Designing an antibody Fv against a PadR family regulator

A lone histidine sits among the leucines and lysines of the largely helical surface we are looking at. That surface belongs to our target, a PadR family transcriptional regulator from Eubacteriales. Every structure and effect here is computed, and none rests on a binding measurement.

Here is the target: MKKELSKTSANKNIQNFEAQFKKSTTQLLVLHFLSKEEMYAYDIIRKTLELSNNVYKMPLLYNILNRLEEDNYIMQSRREVSKTNRVRVYYKITSNGLQYLLDLKHCYMQLSESVNNILFGEDSTT

And here is the starting antibody Fv: VH: QVHLEESGGGLVKPGGSLRLSCVASGFTSSSNSSSWIRQAPGKGLEWLSYISPSGFFTSNADSMKGRFTISRDNARSSLYLQVHSLRVEDTAVYYCARMDVSSSNPDEAKEHWGQGTLVTVSS VL: QSALTQPPSASGTPGQRVTISCSGSSSNKFIEFFHWYQQLPGTAPKLLIYSDDYRPSGVPDRFSGSRSGTSASLAISGLRSEDEADYYCAAEDLKKQLRVFGTGTKVTVL

In silico complex, binder last:
Amino acid sequence: MKKELSKTSANKNIQNFEAQFKKSTTQLLVLHFLSKEEMYAYDIIRKTLELSNNVYKMPLLYNILNRLEEDNYIMQSRREVSKTNRVRVYYKITSNGLQYLLDLKHCYMQLSESVNNILFGEDSTT
Amino acid sequence: QVHLEESGGGLVKPGGSLRLSCVASGFTSSSNSSSWIRQAPGKGLEWLSYISPSGFFTSNADSMKGRFTISRDNARSSLYLQVHSLRVEDTAVYYCARMDVSSSNPDEAKEHWGQGTLVTVSS
Amino acid sequence: QSALTQPPSASGTPGQRVTISCSGSSSNKFIEFFHWYQQLPGTAPKLLIYSDDYRPSGVPDRFSGSRSGTSASLAISGLRSEDEADYYCAAEDLKKQLRVFGTGTKVTVL
């Protein structure tokens, strides 16, 4: 059995580009939400789906949260027992995380502006 | 024990240049975000420039574009502001500020300021 | 003109609660993370509130910050004579990639 089934090369290539772009931006979005308020994982997933019109689904969110926690950019802030007796673990951004988030936003703005200047800039006219 | 010391201010004629320096001591990390701020006599505060911990990202206020350059030397724990084409309205106390974050308490944020260095631009 | 507007002054008697507003344009969605600074006469500013409502260690708990949209507020409860100072709000402007200060408020203790 071949491991790979593809209907078209163009569709697979575009899906791979999309997946890599989302993967590189997911930390930025997680930190952004946690900079607004403490959240548990479901809140982050729900808000991301809502605001991205279902484009960002975050299948690896717990891996991202673990990495951010290991790097001291976020921490667990509190635990809460829901009405269904499930434990909710809330995360908060740390001061280290806020500084990292600001640097990520600066980097994103500079890179996106650079790409846009190449693709659509005035120097490419005439 | 944490200290920031600005230097390089003084009297300068319009059109002149200065290099302001800020030396940090007592910090546990050599790579924190840093900024320059100024305050004209009797006026409010103005954030002039920012430099990221690595020095890779910098920003300057729009009114200072092309005249101010922020830089850092992490090996010497030093922050610099190069100022060109000085004008009378650039007369101010210039402060450096540095964020101090702890690896043992990453939620603790402290921001340290120097006492400032006076720049007077006058004929 | 500053992007962040504060009342030029506020006053109270010892023990009272004083609030200082900081108003940004409701159309500027690039404003994030409000901060507050205290500047005692003849001294450098000191960070009082970070990231809307976080109080650094060493800052008395009678100081509190809050945010609503593009506006923020500093409250000083139990006003004391040593609180007589200039107070500046600040915010991160993501488009300018720089922190910006408000116009400043002089607090007088009567």

Numbering is sequential along each chain. Antibody residues carry the label VH or VL, and residues with neither label are the target's.

At the start, VH Pro106 lies against Asn72 and Thr94 and makes main-chain hydrogen bonds with Ser95 and Asn96. Next door, VH Asp107 forms a salt bridge with Lys92. VL Phe33 covers a hydrophobic patch of Leu98, Leu101 and Leu102, while VL Glu32 pairs with Lys36 and Lys105. Each step alters the best design so far, which we call the template, and is judged against it.

We begin with VL Tyr54Arg, and the predicted effect is positive. The tyrosine, in CDR-L2, has no lasting contact with the target. Arginine reaches the backbone of Ile93 with a hydrogen bond and rests against Leu98. Elsewhere, VL Tyr50 gains a hydrogen bond to Ser95 and VL Phe33 leaves Leu102. Arginine probably suits this spot because its long stem can lie on a leucine while its tip finds a carbonyl. The substitution enters the template.

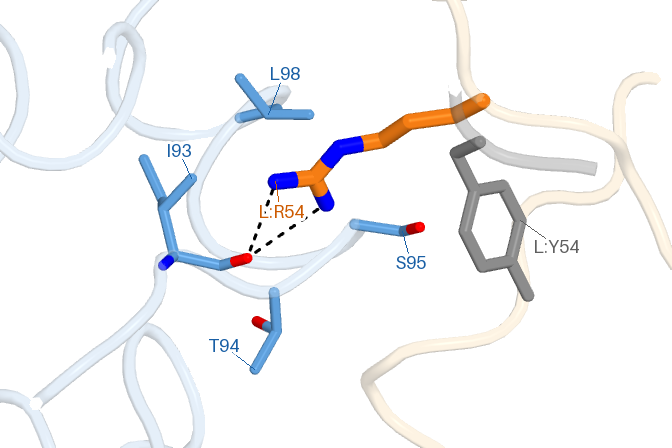
VL Tyr54Arg is shown with the old side chain in gray, the new one in orange, and target residues Ile93, Thr94, Ser95 and Leu98 in blue. Throughout, dashed lines are the polar contacts of just the one model drawn; the text goes by what most predictions agree on, which may be fewer bonds.

The next step combines VH Phe57Tyr with VH Asp107His, for a negative predicted effect. In CDR-H2, the tyrosine keeps the contact with Gln110 and adds Cys107. In CDR-H3, the histidine touches Met75, Lys92 and Thr94, but the salt bridge to Lys92 is gone. Losing that charge pair may outweigh the added packing, though we cannot separate the two substitutions. Neither is kept.

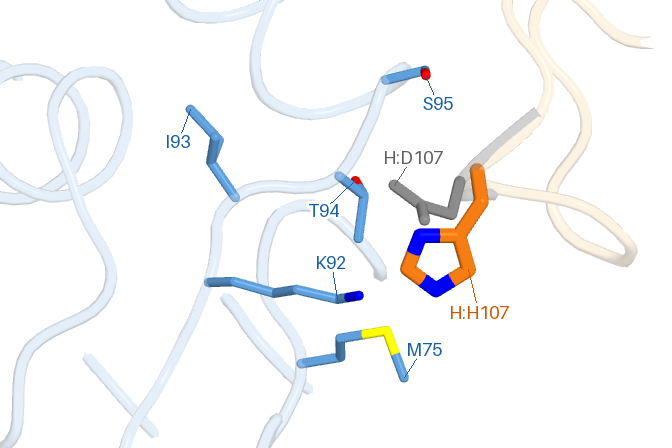
VH Asp107His appears beside the target's Met75, Lys92, Thr94 and Ser95.

For VH Pro106Gln with VL Phe33Trp, the predicted effect is negative. Glutamine loses the proline's hold on Asn72, Thr94, Ser95 and Asn96, main-chain hydrogen bonds included. Proline restricts the backbone, so it plausibly keeps CDR-H3 shaped for those bonds. The tryptophan in CDR-L1 stays on the leucine patch, trading Ser35 for Leu102, and its share in the result is unknown. The template stands.

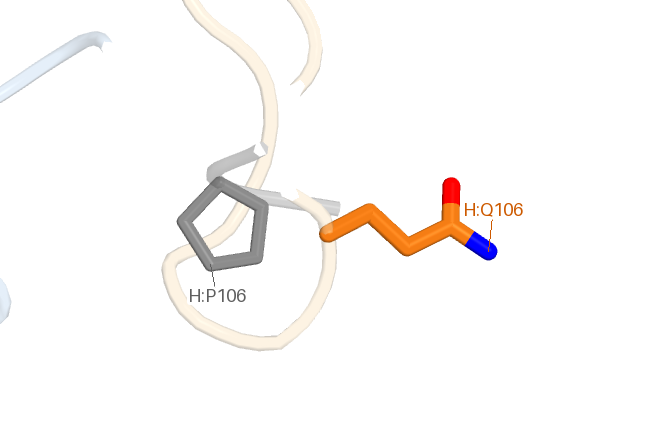
VH Pro106Gln is shown with the old binder laid onto the new pose, and no target residue near enough to draw.

Now take VH Tyr50Asp and VH Asp107Arg, whose predicted effect is strongly negative. In the template, the tyrosine hydrogen-bonds to Asp103 and the aspartate pairs with Lys92. The variant cannot be placed reliably on the target, so we have no new contacts to read. Repulsion is a reasonable guess, since the old pose would put acid near acid and base near base. Both are dropped.

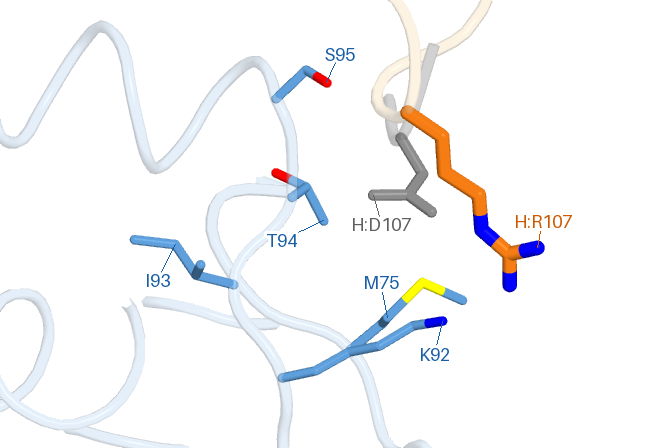
VH Asp107Arg is drawn with the target's Met75 and Lys92 through Ser95.

VL Ser51Leu and VL Leu94Met together have a negative predicted effect. The new leucine in CDR-L2 settles on Leu98, which serine only grazes, and the methionine in CDR-L3 lies on Lys105 as its predecessor does. Contacts with Gln99 and Leu102 appear elsewhere. These contacts do not explain the decline, and we keep the template.

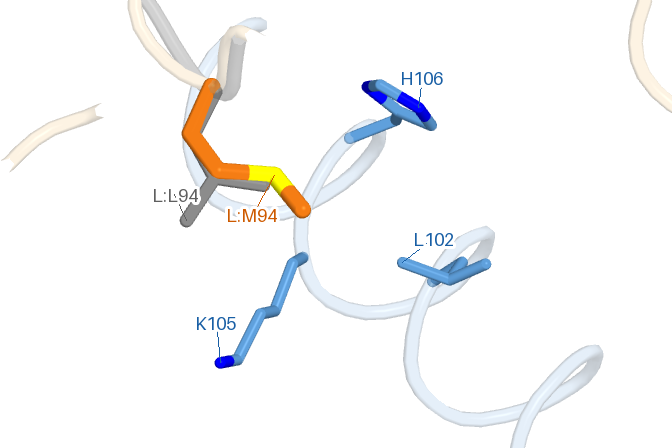
VL Leu94Met is seen near Leu102, Lys105 and His106 of the target.

With VL Phe30Tyr and VL Leu94Phe, the predicted effect is positive. The tyrosine in CDR-L1 reaches Met109, where the old ring has no stable partner. VL Phe94 keeps Lys105 and adds His106, the histidine we opened on. Among other shifts, VH Phe57 picks up Leu111 and VH Met99 picks up Gln99, while VH Asp107 leaves Met75. Broader aromatic cover of the helix may be the benefit, but the credit belongs to the pair. Both join the template.

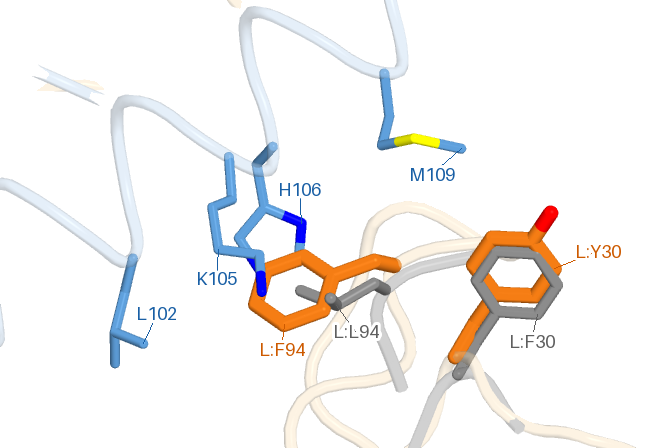
VL Leu94Phe and VL Phe30Tyr are shown with the target's Leu102, Lys105, His106 and Met109.

Next comes VH Ala109Leu, and its predicted effect is about neutral. This CDR-H3 alanine only brushes Ser95, whereas leucine sits against it. A small polar serine presumably offers a hydrophobic side chain little to bury. The alanine stays.

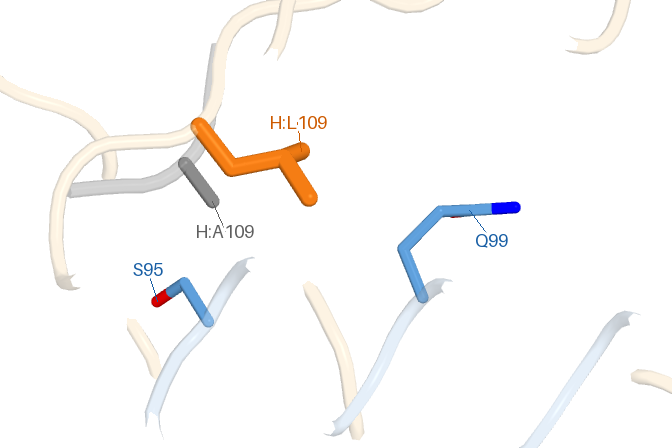
VH Ala109Leu appears with the target's Ser95 and Gln99.

VL Phe94Asp, on its own, gives a negative predicted effect. Aspartate makes a salt bridge with Lys105 but gives up the ring's packing against Lys105 and His106, and VL Tyr30 comes away from Met109. A nearby lysine, then, does not always call for an acid. An exposed charge pair competes with water, and here it seems worth less than a ring over the lysine's stem and the histidine. We retain the phenylalanine.

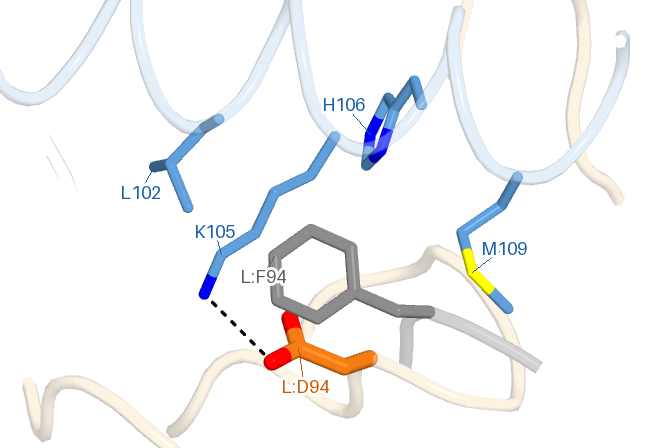
VL Phe94Asp is drawn beside target residues Leu102, Lys105, His106 and Met109.

The predicted effect of the following step, VL Arg99Tyr, is negative. This CDR-L3 arginine scarcely reaches Leu102, and tyrosine makes no persistent contact. Further off, VH Phe57 loses Gln110 and VL Arg54 loses its hydrogen bond to Ser95, while other contacts form. Direct contacts explain little, so perhaps the arginine supports the surrounding loops. It remains in place.

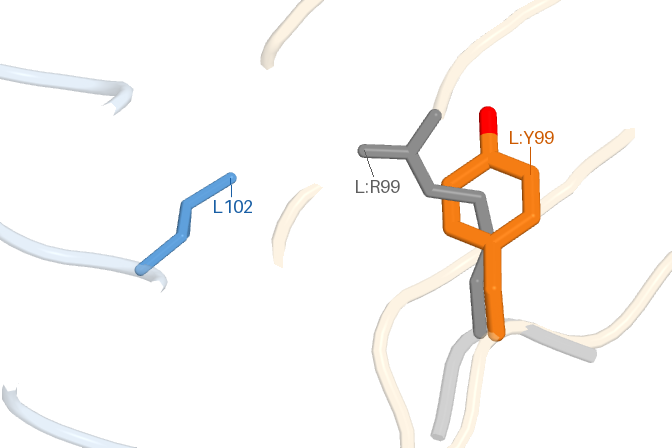
VL Arg99Tyr is shown with the target's Leu102.

VH Ala109Leu returns alongside VL Gln97Lys, and the prediction is essentially unchanged. The leucine again meets Ser95. In CDR-L3, lysine keeps the glutamine's packing against Met109 and Gln110, but exchanges hydrogen bonds to Gln110 and Glu113 for a salt bridge with Glu113. That looks like an even trade, and neither substitution is adopted.

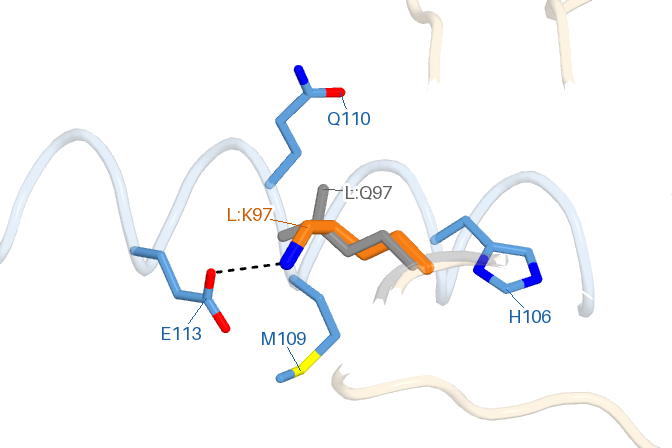
VL Gln97Lys is seen among the target's His106, Met109, Gln110 and Glu113.

When VL Phe33Lys is paired with VL Tyr50Gly, the predicted effect is negative by a wide margin. The phenylalanine lies on Ser35, Leu98 and Leu102, whereas lysine only skims the surface. Glycine, at a framework position, loses the tyrosine's contact with Leu102 and its hydrogen bond to Gln99. The salt bridge from VL Glu32 to Lys36 also goes. Uncovering the leucines while bringing a positive charge near Lys36 is the likely cost. We leave the template alone.

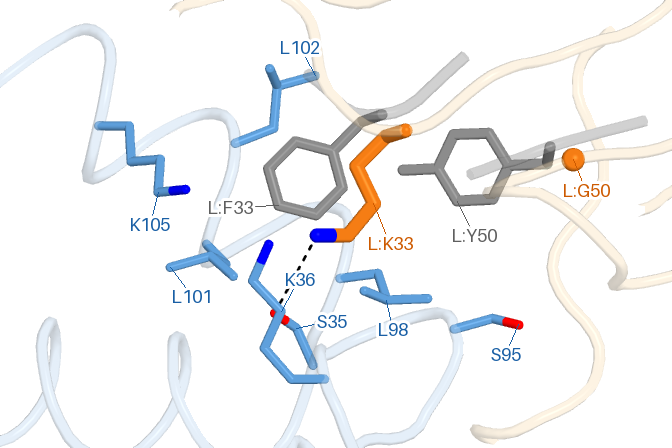
VL Phe33Lys and VL Tyr50Gly appear with target residues including Ser35, Lys36, Leu98, Leu101 and Leu102.

We turn to VL Arg54Tyr with VL Glu92Thr, where the predicted effect is negative. The restored tyrosine touches Ser95 but lacks the arginine's hydrogen bonds to Ile93 and Ser95 and its contact with Leu98. Threonine, in CDR-L3, loses the glutamate's hydrogen bond to His106 and most of its contact with Leu102. The result agrees with our first step, although both changes may contribute. Neither goes forward.

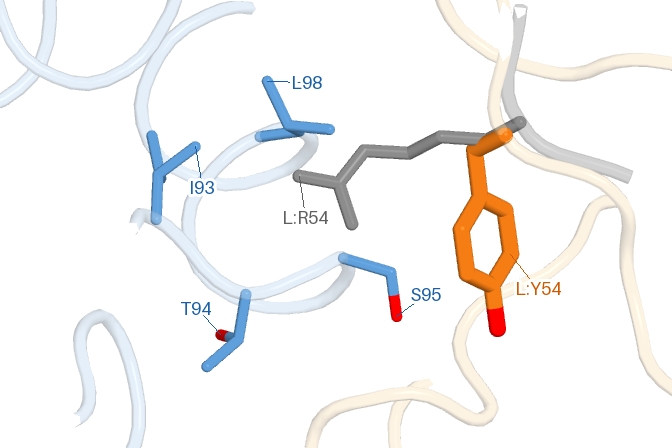
VL Arg54Tyr is drawn with Ile93, Thr94, Ser95 and Leu98 of the target.

VH Glu108Asp plus VL Arg99Phe produces a large negative predicted effect. Both original residues hardly touch the target, and their replacements add nothing. Yet VH Phe57 loses Leu111, VH Thr58 loses its backbone hydrogen bond to Gln110, and VH Met99 loses Gln99. This suggests an indirect disturbance of the loops, as with the earlier replacement of VL Arg99, though we cannot assign it to one substitution. The pair is discarded.

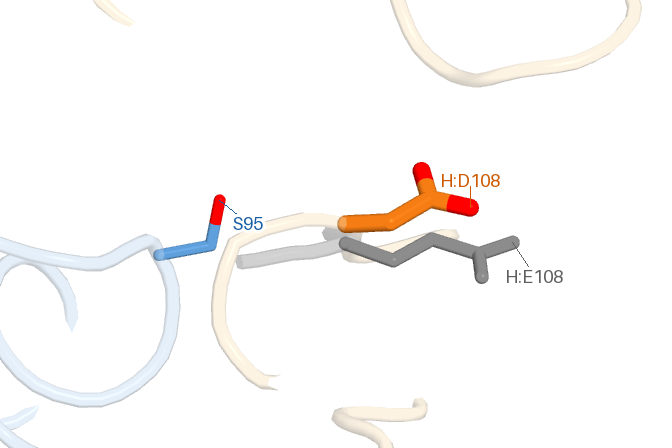
VH Glu108Asp is shown near the target's Ser95.

For VL Glu32Asp together with VL Tyr50Phe, the predicted effect comes out positive. The shorter acid keeps the salt bridge to Lys36 and lets go of Lys105. Phenylalanine, lacking the hydroxyl, loses the hydrogen bond to Gln99 but lies on Leu98 as well as Leu102. A plain hydrophobic ring may suit these leucines better, although neither change is tested alone. Both pass into the template.

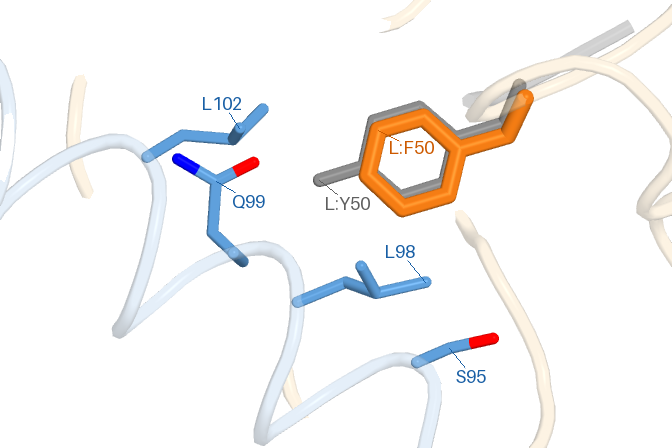
VL Tyr50Phe appears beside the target's Ser95, Leu98, Gln99 and Leu102.

Combining VH Glu108Leu with VL Glu92Ser has a negative predicted effect. The leucine, like the glutamate it replaces, only grazes Ser95. Serine loses the hydrogen bond to His106 and most of the contact with Leu102, and VL Phe50 also slips off Leu102. Like threonine, serine may be too short here, but each is tested with a second substitution. The template is unchanged.

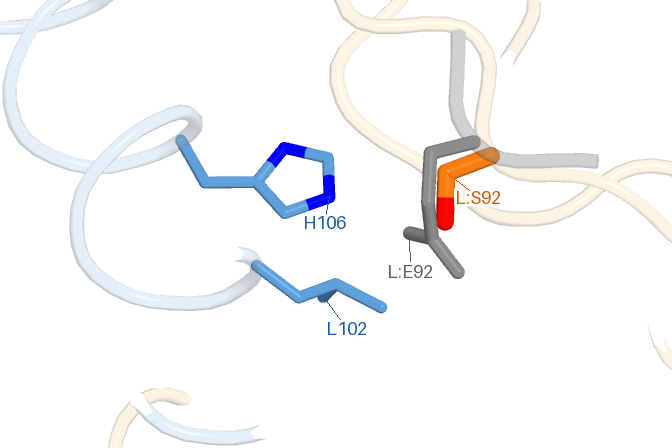
VL Glu92Ser is drawn with the target's Leu102 and His106.

That template is our best design. It carries VL Phe30Tyr, VL Glu32Asp, VL Tyr50Phe, VL Tyr54Arg and VL Leu94Phe, with VH untouched. It is predicted to be far better than the start, with moderate confidence in the modelled interface.

Here is its sequence: VH: QVHLEESGGGLVKPGGSLRLSCVASGFTSSSNSSSWIRQAPGKGLEWLSYISPSGFFTSNADSMKGRFTISRDNARSSLYLQVHSLRVEDTAVYYCARMDVSSSNPDEAKEHWGQGTLVTVSS VL: QSALTQPPSASGTPGQRVTISCSGSSSNKYIDFFHWYQQLPGTAPKLLIFSDDRRPSGVPDRFSGSRSGTSASLAISGLRSEDEADYYCAAEDFKKQLRVFGTGTKVTVL

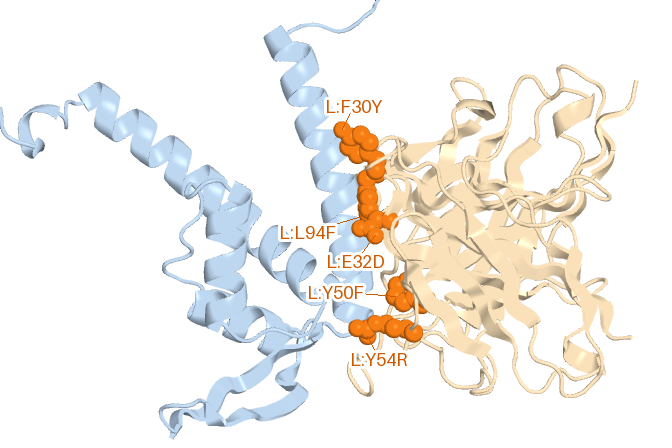
The whole final complex is shown with the target in pale blue, the binder in pale orange, and the side chains that differ from the start as orange spheres.

So what does this target want? The predictions favor aromatic cover along its helix: VL Phe33 and VL Phe50 on the leucine patch, VL Phe94 on Lys105 and His106, VL Tyr30 on Met109, and VH Phe57 on Cys107 and Leu111. Around these rings they favor polar groups with suitable reach: VL Arg54 to the Ile93 backbone, VL Glu92 to His106, VH Tyr50 to Asp103, and the acids VH Asp107 and VL Asp32 facing Lys92 and Lys36. They also favor keeping VH Pro106, whose backbone meets Ser95 and Asn96. The evidence is most direct for VL Arg54 and VL Phe94, since the rest comes from paired substitutions.

The predictions argue against stripping rings from the leucines, placing like charges together, trading the ring at VL 94 for a salt bridge, or replacing VL Arg99 simply because it hardly touches the target. And they give no reason to count an extra contact, by itself, as an improvement.